# Changing a minibinder against a stress-response A/B barrel protein

Our target is a stress-response A/B barrel domain-containing protein from Tremellomycetes: MPKIVHIVLWKLKRPSALTSTSTEEVLAKAKEAINALKNVPGPESVHLGPPLLDARAKGFDYGLYSIFSSAEALQTYAVSEAHVKVVTENVRPNVDDVFAYDFVLEE

Our starting design is a minibinder of 63 residues: GSLSESEFDRIVLKALKKFAKENFGVDDPRKLFKVVKEYVKKGGGKTKEEIVKYVKEFIDLNV

The two are predicted to dock like this:
Amino acid sequence: MPKIVHIVLWKLKRPSALTSTSTEEVLAKAKEAINALKNVPGPESVHLGPPLLDARAKGFDYGLYSIFSSAEALQTYAVSEAHVKVVTENVRPNVDDVFAYDFVLEE
Amino acid sequence: GSLSESEFDRIVLKALKKFAKENFGVDDPRKLFKVVKEYVKKGGGKTKEEIVKYVKEFIDLNV
């Protein structure tokens, strides 16, 4: 069964102009919250990080690269209670937009 | 006035099945039904169009 590459990119929420909280602090807290995805079972590997260079990042601030053993493993993960909980508590409050791109890892 | 509870549930479930299939390839997303209903209610979805929009929004971020 072929492995699946699961790529997710996020645009993170910025603080309101009316608050004194720095953008850097808000973004750092958002990234730390999203890192909880490393604790969700299912993937063979999970890696998260910011873009190396903003110029080509299309406004995306943070990304996830993960590998699944099969399309079925990815489907099970997508609807799993552990995944939904982390997305609800750690991801949704911190993001304005998401891009997801999954493909078969041919080898 | 407003949609009955049963009409609301039907619209949510139908949209959930459509979007979960399109986005995850999942045929039976009923594990998500309760949490998706809560999300739609929190967003204040009252019309069919608003309910469908909130279900799509939930699914789009559930990656």

The site has a helical part, from target Q75 to R92, and a strand part that includes target H6, V8, V98 and A100. Binder F24, V26, L32 and V35 lie against the helical part, while L61 and V63, at the binder's tail, reach the strands.

All the structures and binding effects here come from computation, and none from experiment. Each variant is made from the best design so far, which I'll call the incumbent.

1. The likely effect of F58→Y is that binding gets weaker. Either ring rests against target R92, and the backbone hydrogen bond to that residue survives, so the contacts don't explain the loss. We keep F58.

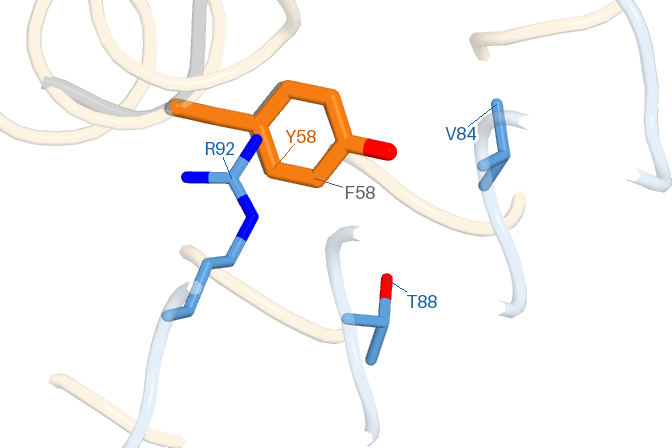
F58→Y, with the old side chain gray, the new one orange, and target V84, T88 and R92 blue. Here and below, any dashes link polar atoms that lie close in one sampled model; the description keeps to bonds found in a majority of the models.

2. Owing to D60→V, L61→T and V63→L, the modelled complex weakens. T61 hydrogen-bonds to target R92 but gives up target V95, L63 adds contacts with target H83 and V98, and V60 has no steady partner. Shrinking the nonpolar side chain at 61 may be the cost, though we can't separate the changes. None is kept.

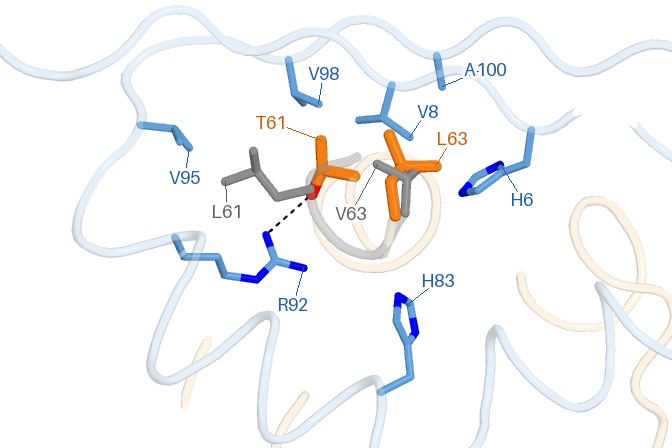
V63→L and L61→T among target H6, V8, H83, R92 and V98.

3. Here's my read on L61→F: probably a gain in predicted affinity. The ring keeps leucine's contacts with target R92, V95 and V98 and extends to D96 and D97, suggesting that a broad side chain covers this patch better. Binder F58 loses its backbone hydrogen bond to target R92, but binder E57 gains a salt bridge there, and binder N62 a hydrogen bond to target H83. This becomes the incumbent.

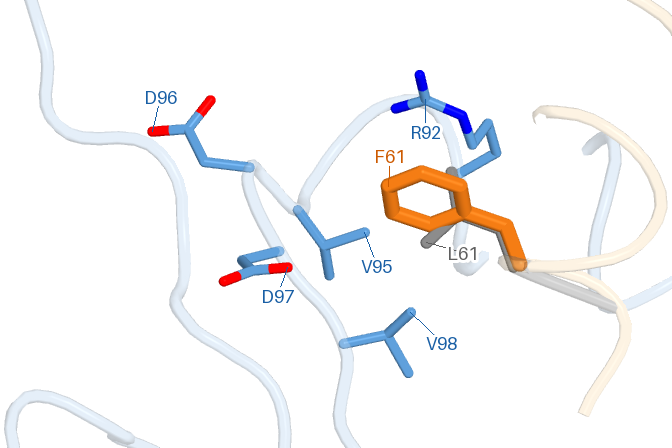
L61→F beside target R92, V95, D96, D97 and V98.

4. Now, when it comes to F24→Y, L32→M and V40→A, predicted binding stays about where it was. Y24 picks up target V79 but loses a backbone hydrogen bond to target Q75, M32 adds target V84, and position 40 stays out of contact. Gains and losses may cancel, and the incumbent stands.

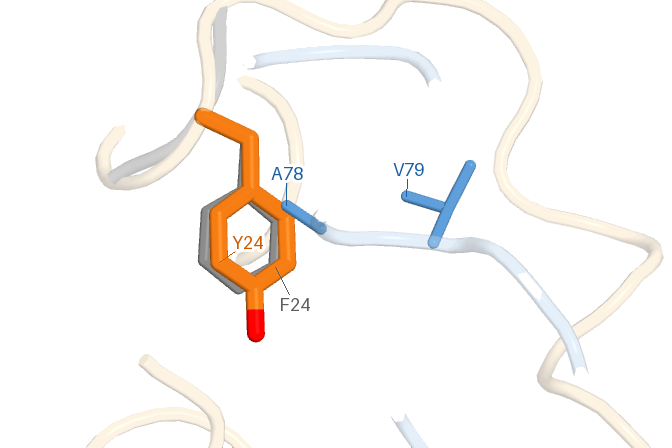
F24→Y next to target A78 and V79.

5. Let's talk about F24→H, V35→M and F61→I. Together they are predicted to hurt binding badly. The binder can't be placed reliably, so we have no new contacts to read. Losing the rings that meet target A78 and the patch around target V95 is a plausible cause, but no single change can be blamed. We drop all three.

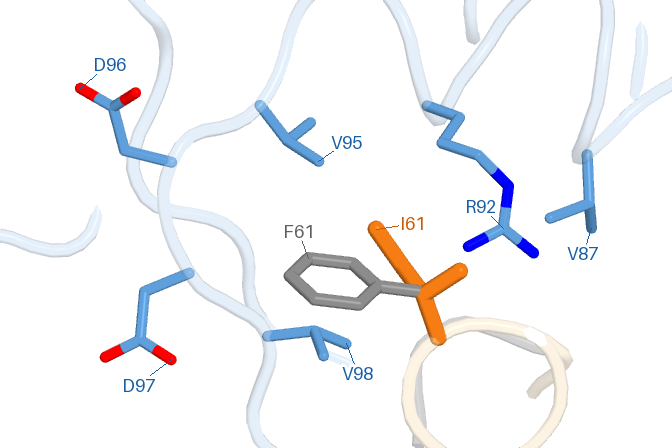
F61→I with target V87, R92, V95 and V98.

6. It seems from the prediction that the Y39→F variant binds less strongly than the incumbent. Tyrosine only grazes target R92, and phenylalanine leans on it more fully, so the contacts don't account for this result. Y39 stays, with its hydroxyl.

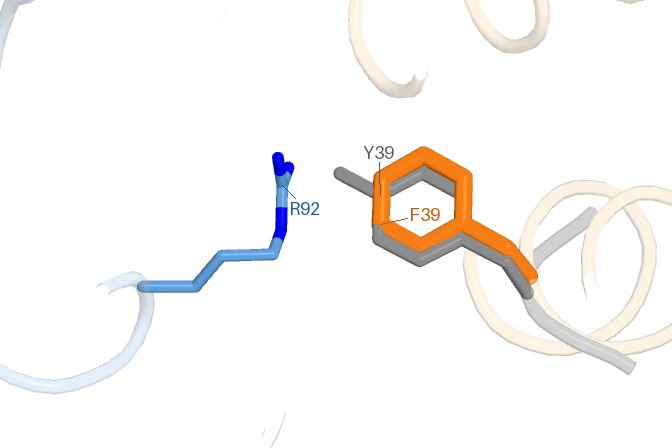
Y39→F beside target R92.

7. The likely effect of L32→M, E57→D and F58→L is that predicted binding gets much stronger. M32 spans target V79 and V84, D57 keeps the salt bridge to target R92, and L58 settles against target V84 and T88, where phenylalanine only brushed V84. Binder V35 and Y39 also reach target T88, and binder F24 reaches target V79. I infer a closer fit along the helical part, with the credit going to the set. This is our new incumbent.

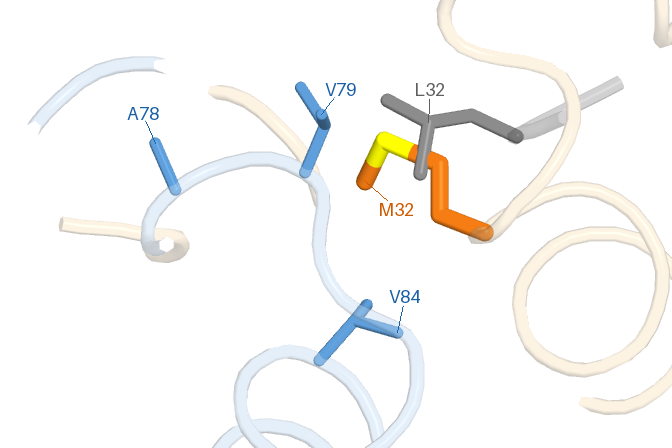
L32→M near target A78, V79 and V84.

8. Owing to E38→K, the complex is expected to weaken. Neither side chain holds a contact with the target. Reversing the charge might disturb the binder's own helix or its longer-range electrostatics, but that is a guess. We keep E38.

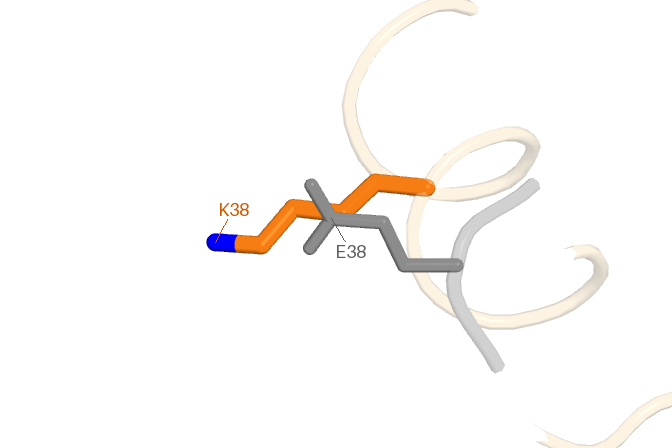
E38→K, with no target residue near enough to draw.

9. Here's my read on F24→Y: probably no real difference in computed affinity. Both rings lie against target A78 and V79, and the backbone hydrogen bond to target Q75 persists. The hydroxyl appears to be tolerated without contributing, and F24 remains.

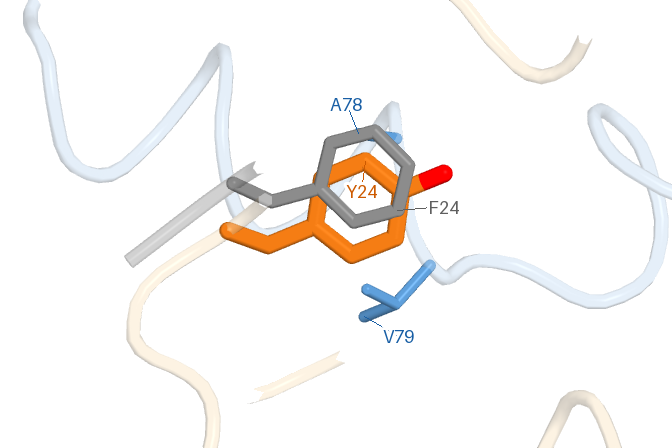
F24→Y alongside target A78 and V79.

10. Now, when it comes to V63→K, predicted binding gets far worse. Valine nestles against target V8 and A100 while its backbone hydrogen-bonds to target H6. With lysine, no trustworthy binding arrangement emerges. A long, charged side chain presumably suits this nonpolar spot poorly, and we keep V63.

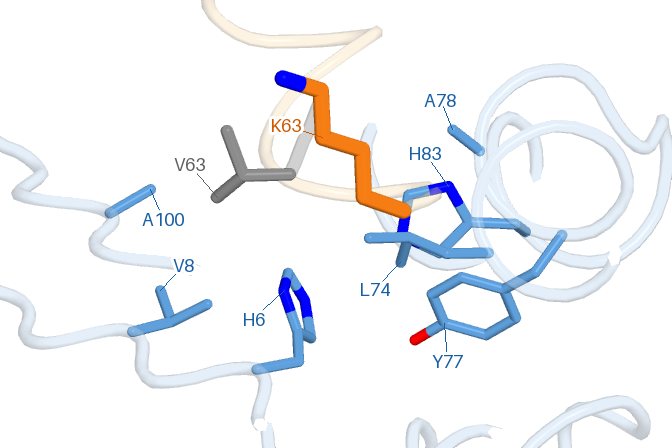
V63→K, overlaid on the incumbent's pose, among target H6, V8, Y77 and A100.

11. Let's talk about F24→V, P29→L and V63→A. They are expected to hurt binding severely, and they leave the binder's position uncertain. Smaller side chains could uncover target A78 and V79 at one end and target V8 and A100 at the other. P29 has no steady target contact but may shape its loop. We can't tell these effects apart, and the incumbent holds.

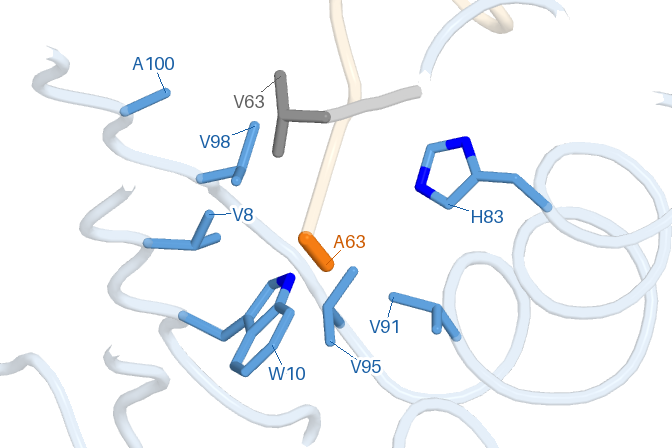
V63→A, overlaid on the incumbent's pose, near target V8, V98 and A100.

12. It seems that the F24→M, Y39→W and N62→V variant binds far less strongly than the incumbent, as modelled. Its placement is too uncertain to interpret. In the incumbent, N62 hydrogen-bonds to target H83 and the backbone of target A78, which a valine side chain cannot do. That is one suspect, but the changes at 24 and 39 also alter interface residues. None goes forward.

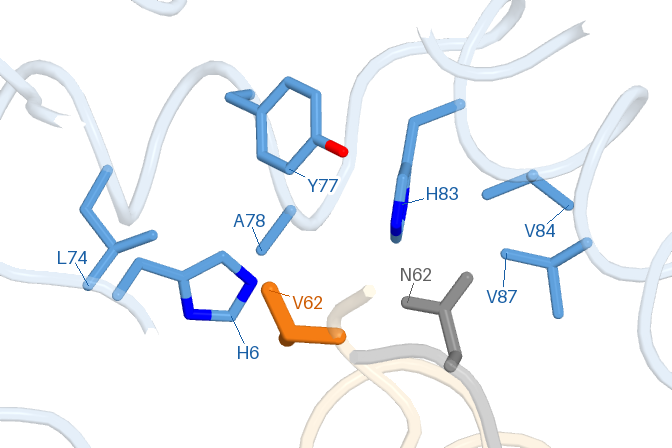
N62→V amid target A78, H83, V84 and V87.

13. The likely effect of K34→R is that computed binding gets neither stronger nor weaker. Arginine forms a salt bridge with target E81, which lysine scarcely reaches. Perhaps competition from water offsets the new pairing. K34 stays.

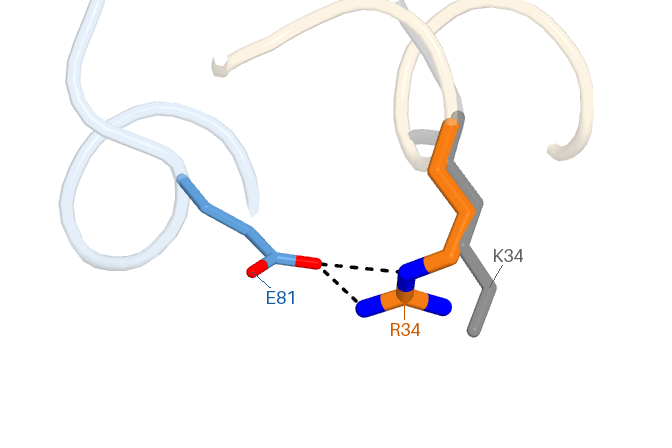
K34→R beside target E81.

14. Owing to F24→I, M32→V and Y39→N, the predicted complex weakens sharply. Position 24 lets go of target Q75 and A78, position 32 of target V84, and position 39 of target R92. Binder V35, L58 and N62 lose contacts too. The smaller side chains seem collectively to underfill the interface, and we discard them.

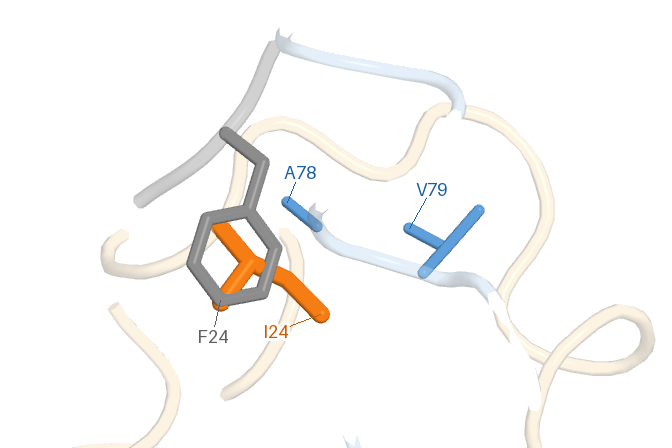
F24→I near target A78 and V79.

15. Here's my read on D57→L: probably a large loss in predicted affinity. Leucine still touches target R92 but cannot form the salt bridge. Binder Y39 shifts from target R92 to target K85 and E89, while binder F24 and V35 lose some packing. The charge pair may help hold the whole binder in position, and D57 is retained.

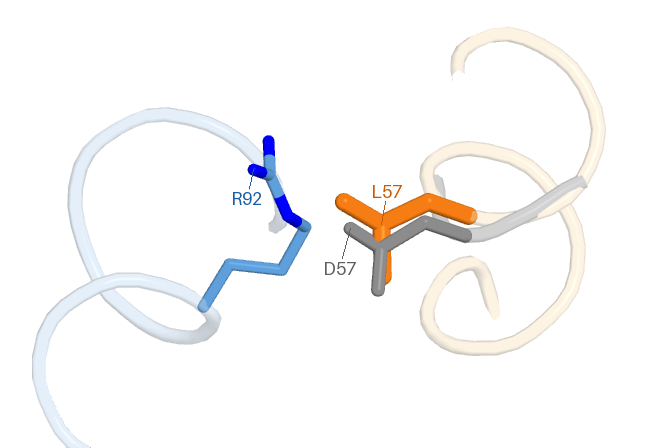
D57→L next to target R92.

16. Now, when it comes to M32→F, modelled binding gets much worse. The ring still meets target V79 and V84, but binder G25 loses its backbone hydrogen bond to target Q75, and binder N62 comes away from target V84 and V87. I suspect a rigid ring props the surfaces apart where flexible methionine fits. We keep M32.

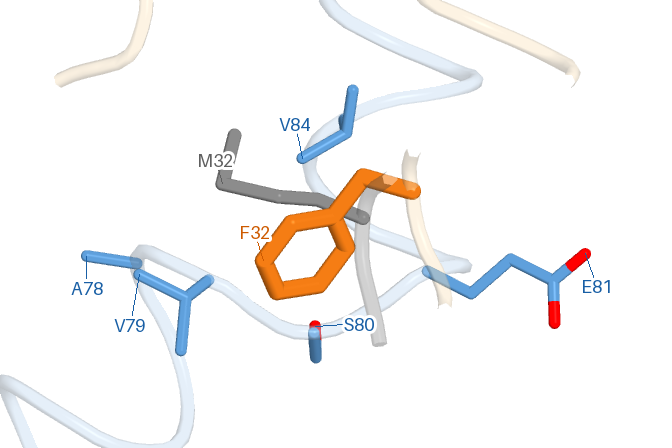
M32→F with target A78, V79, S80, E81 and V84.

17. Let's talk about Y39→H. It is predicted to hurt binding greatly. Histidine keeps target T88 but no longer reaches target R92, and binder G25, V35 and L58 lose contacts as well. The smaller, more polar ring probably can't stand in for the full tyrosine side chain, so Y39 remains.

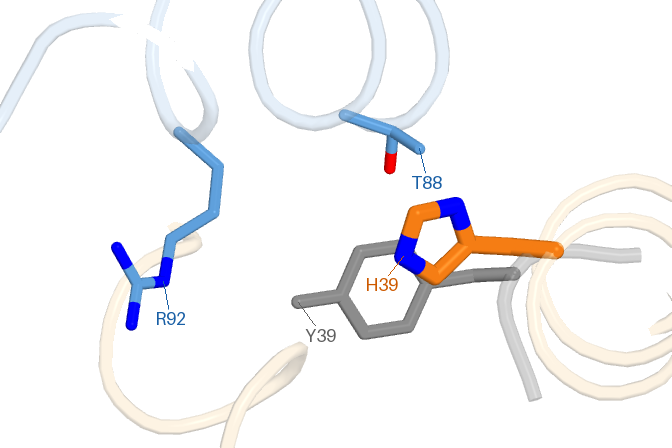
Y39→H beside target T88 and R92.

18. It seems from the prediction that the F61→S variant binds far less strongly than the incumbent. Serine hydrogen-bonds to target R92 but abandons target V95 through V98. Binder D57 loses its salt bridge, and binder Y39 again moves to target K85 and E89. A new hydrogen bond apparently can't repay the lost ring surface. We keep F61.

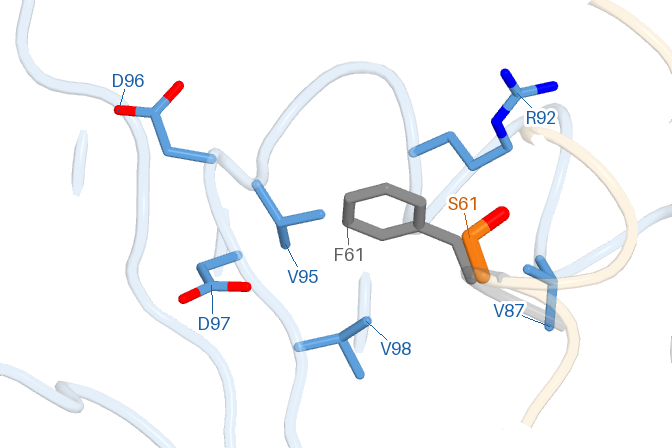
F61→S among target R92, V95, D96, D97 and V98.

The best design overall is variant 7, which carries L32→M, E57→D, F58→L and L61→F. It is predicted to bind far better than the start, and its interface is modelled with confidence.

Here is its sequence: GSLSESEFDRIVLKALKKFAKENFGVDDPRKMFKVVKEYVKKGGGKTKEEIVKYVKDLIDFNV

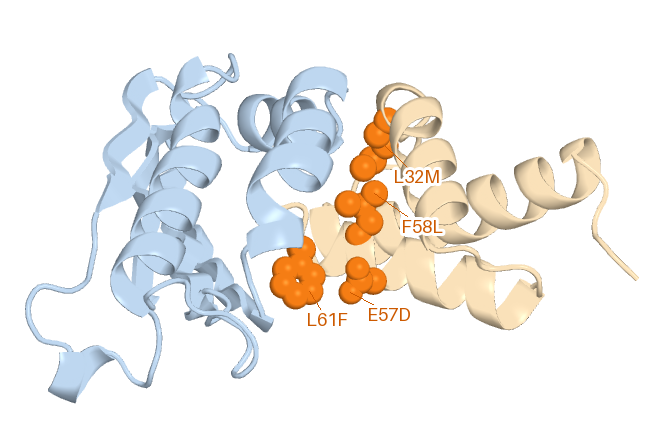
The whole final complex, with the target pale blue, the binder pale orange, and side chains that differ from the start as orange spheres.

So what does this target want? The predictions favor a broad aromatic ring at binder position 61, covering target R92 and V95 through V98, and an acidic side chain at binder 57 to pair with that arginine. Along the helical part, they favor tyrosine at binder 39, phenylalanine or tyrosine at 24, and nonpolar, non-aromatic side chains at 32 and 58, although methionine and leucine there improve the design only as part of a set. At the binder's tail, they favor compact, nonpolar V63 against target V8 and A100, and probably the hydrogen bonding of N62, which is never changed alone.

On the binder, the predictions argue against a small side chain at 61, lysine at 63 or 38, a bulky ring at 32, and loss of the charge at 57 or the tyrosine at 39. They also show that an added hydrogen bond or salt bridge need not help, especially when nonpolar coverage is lost in exchange.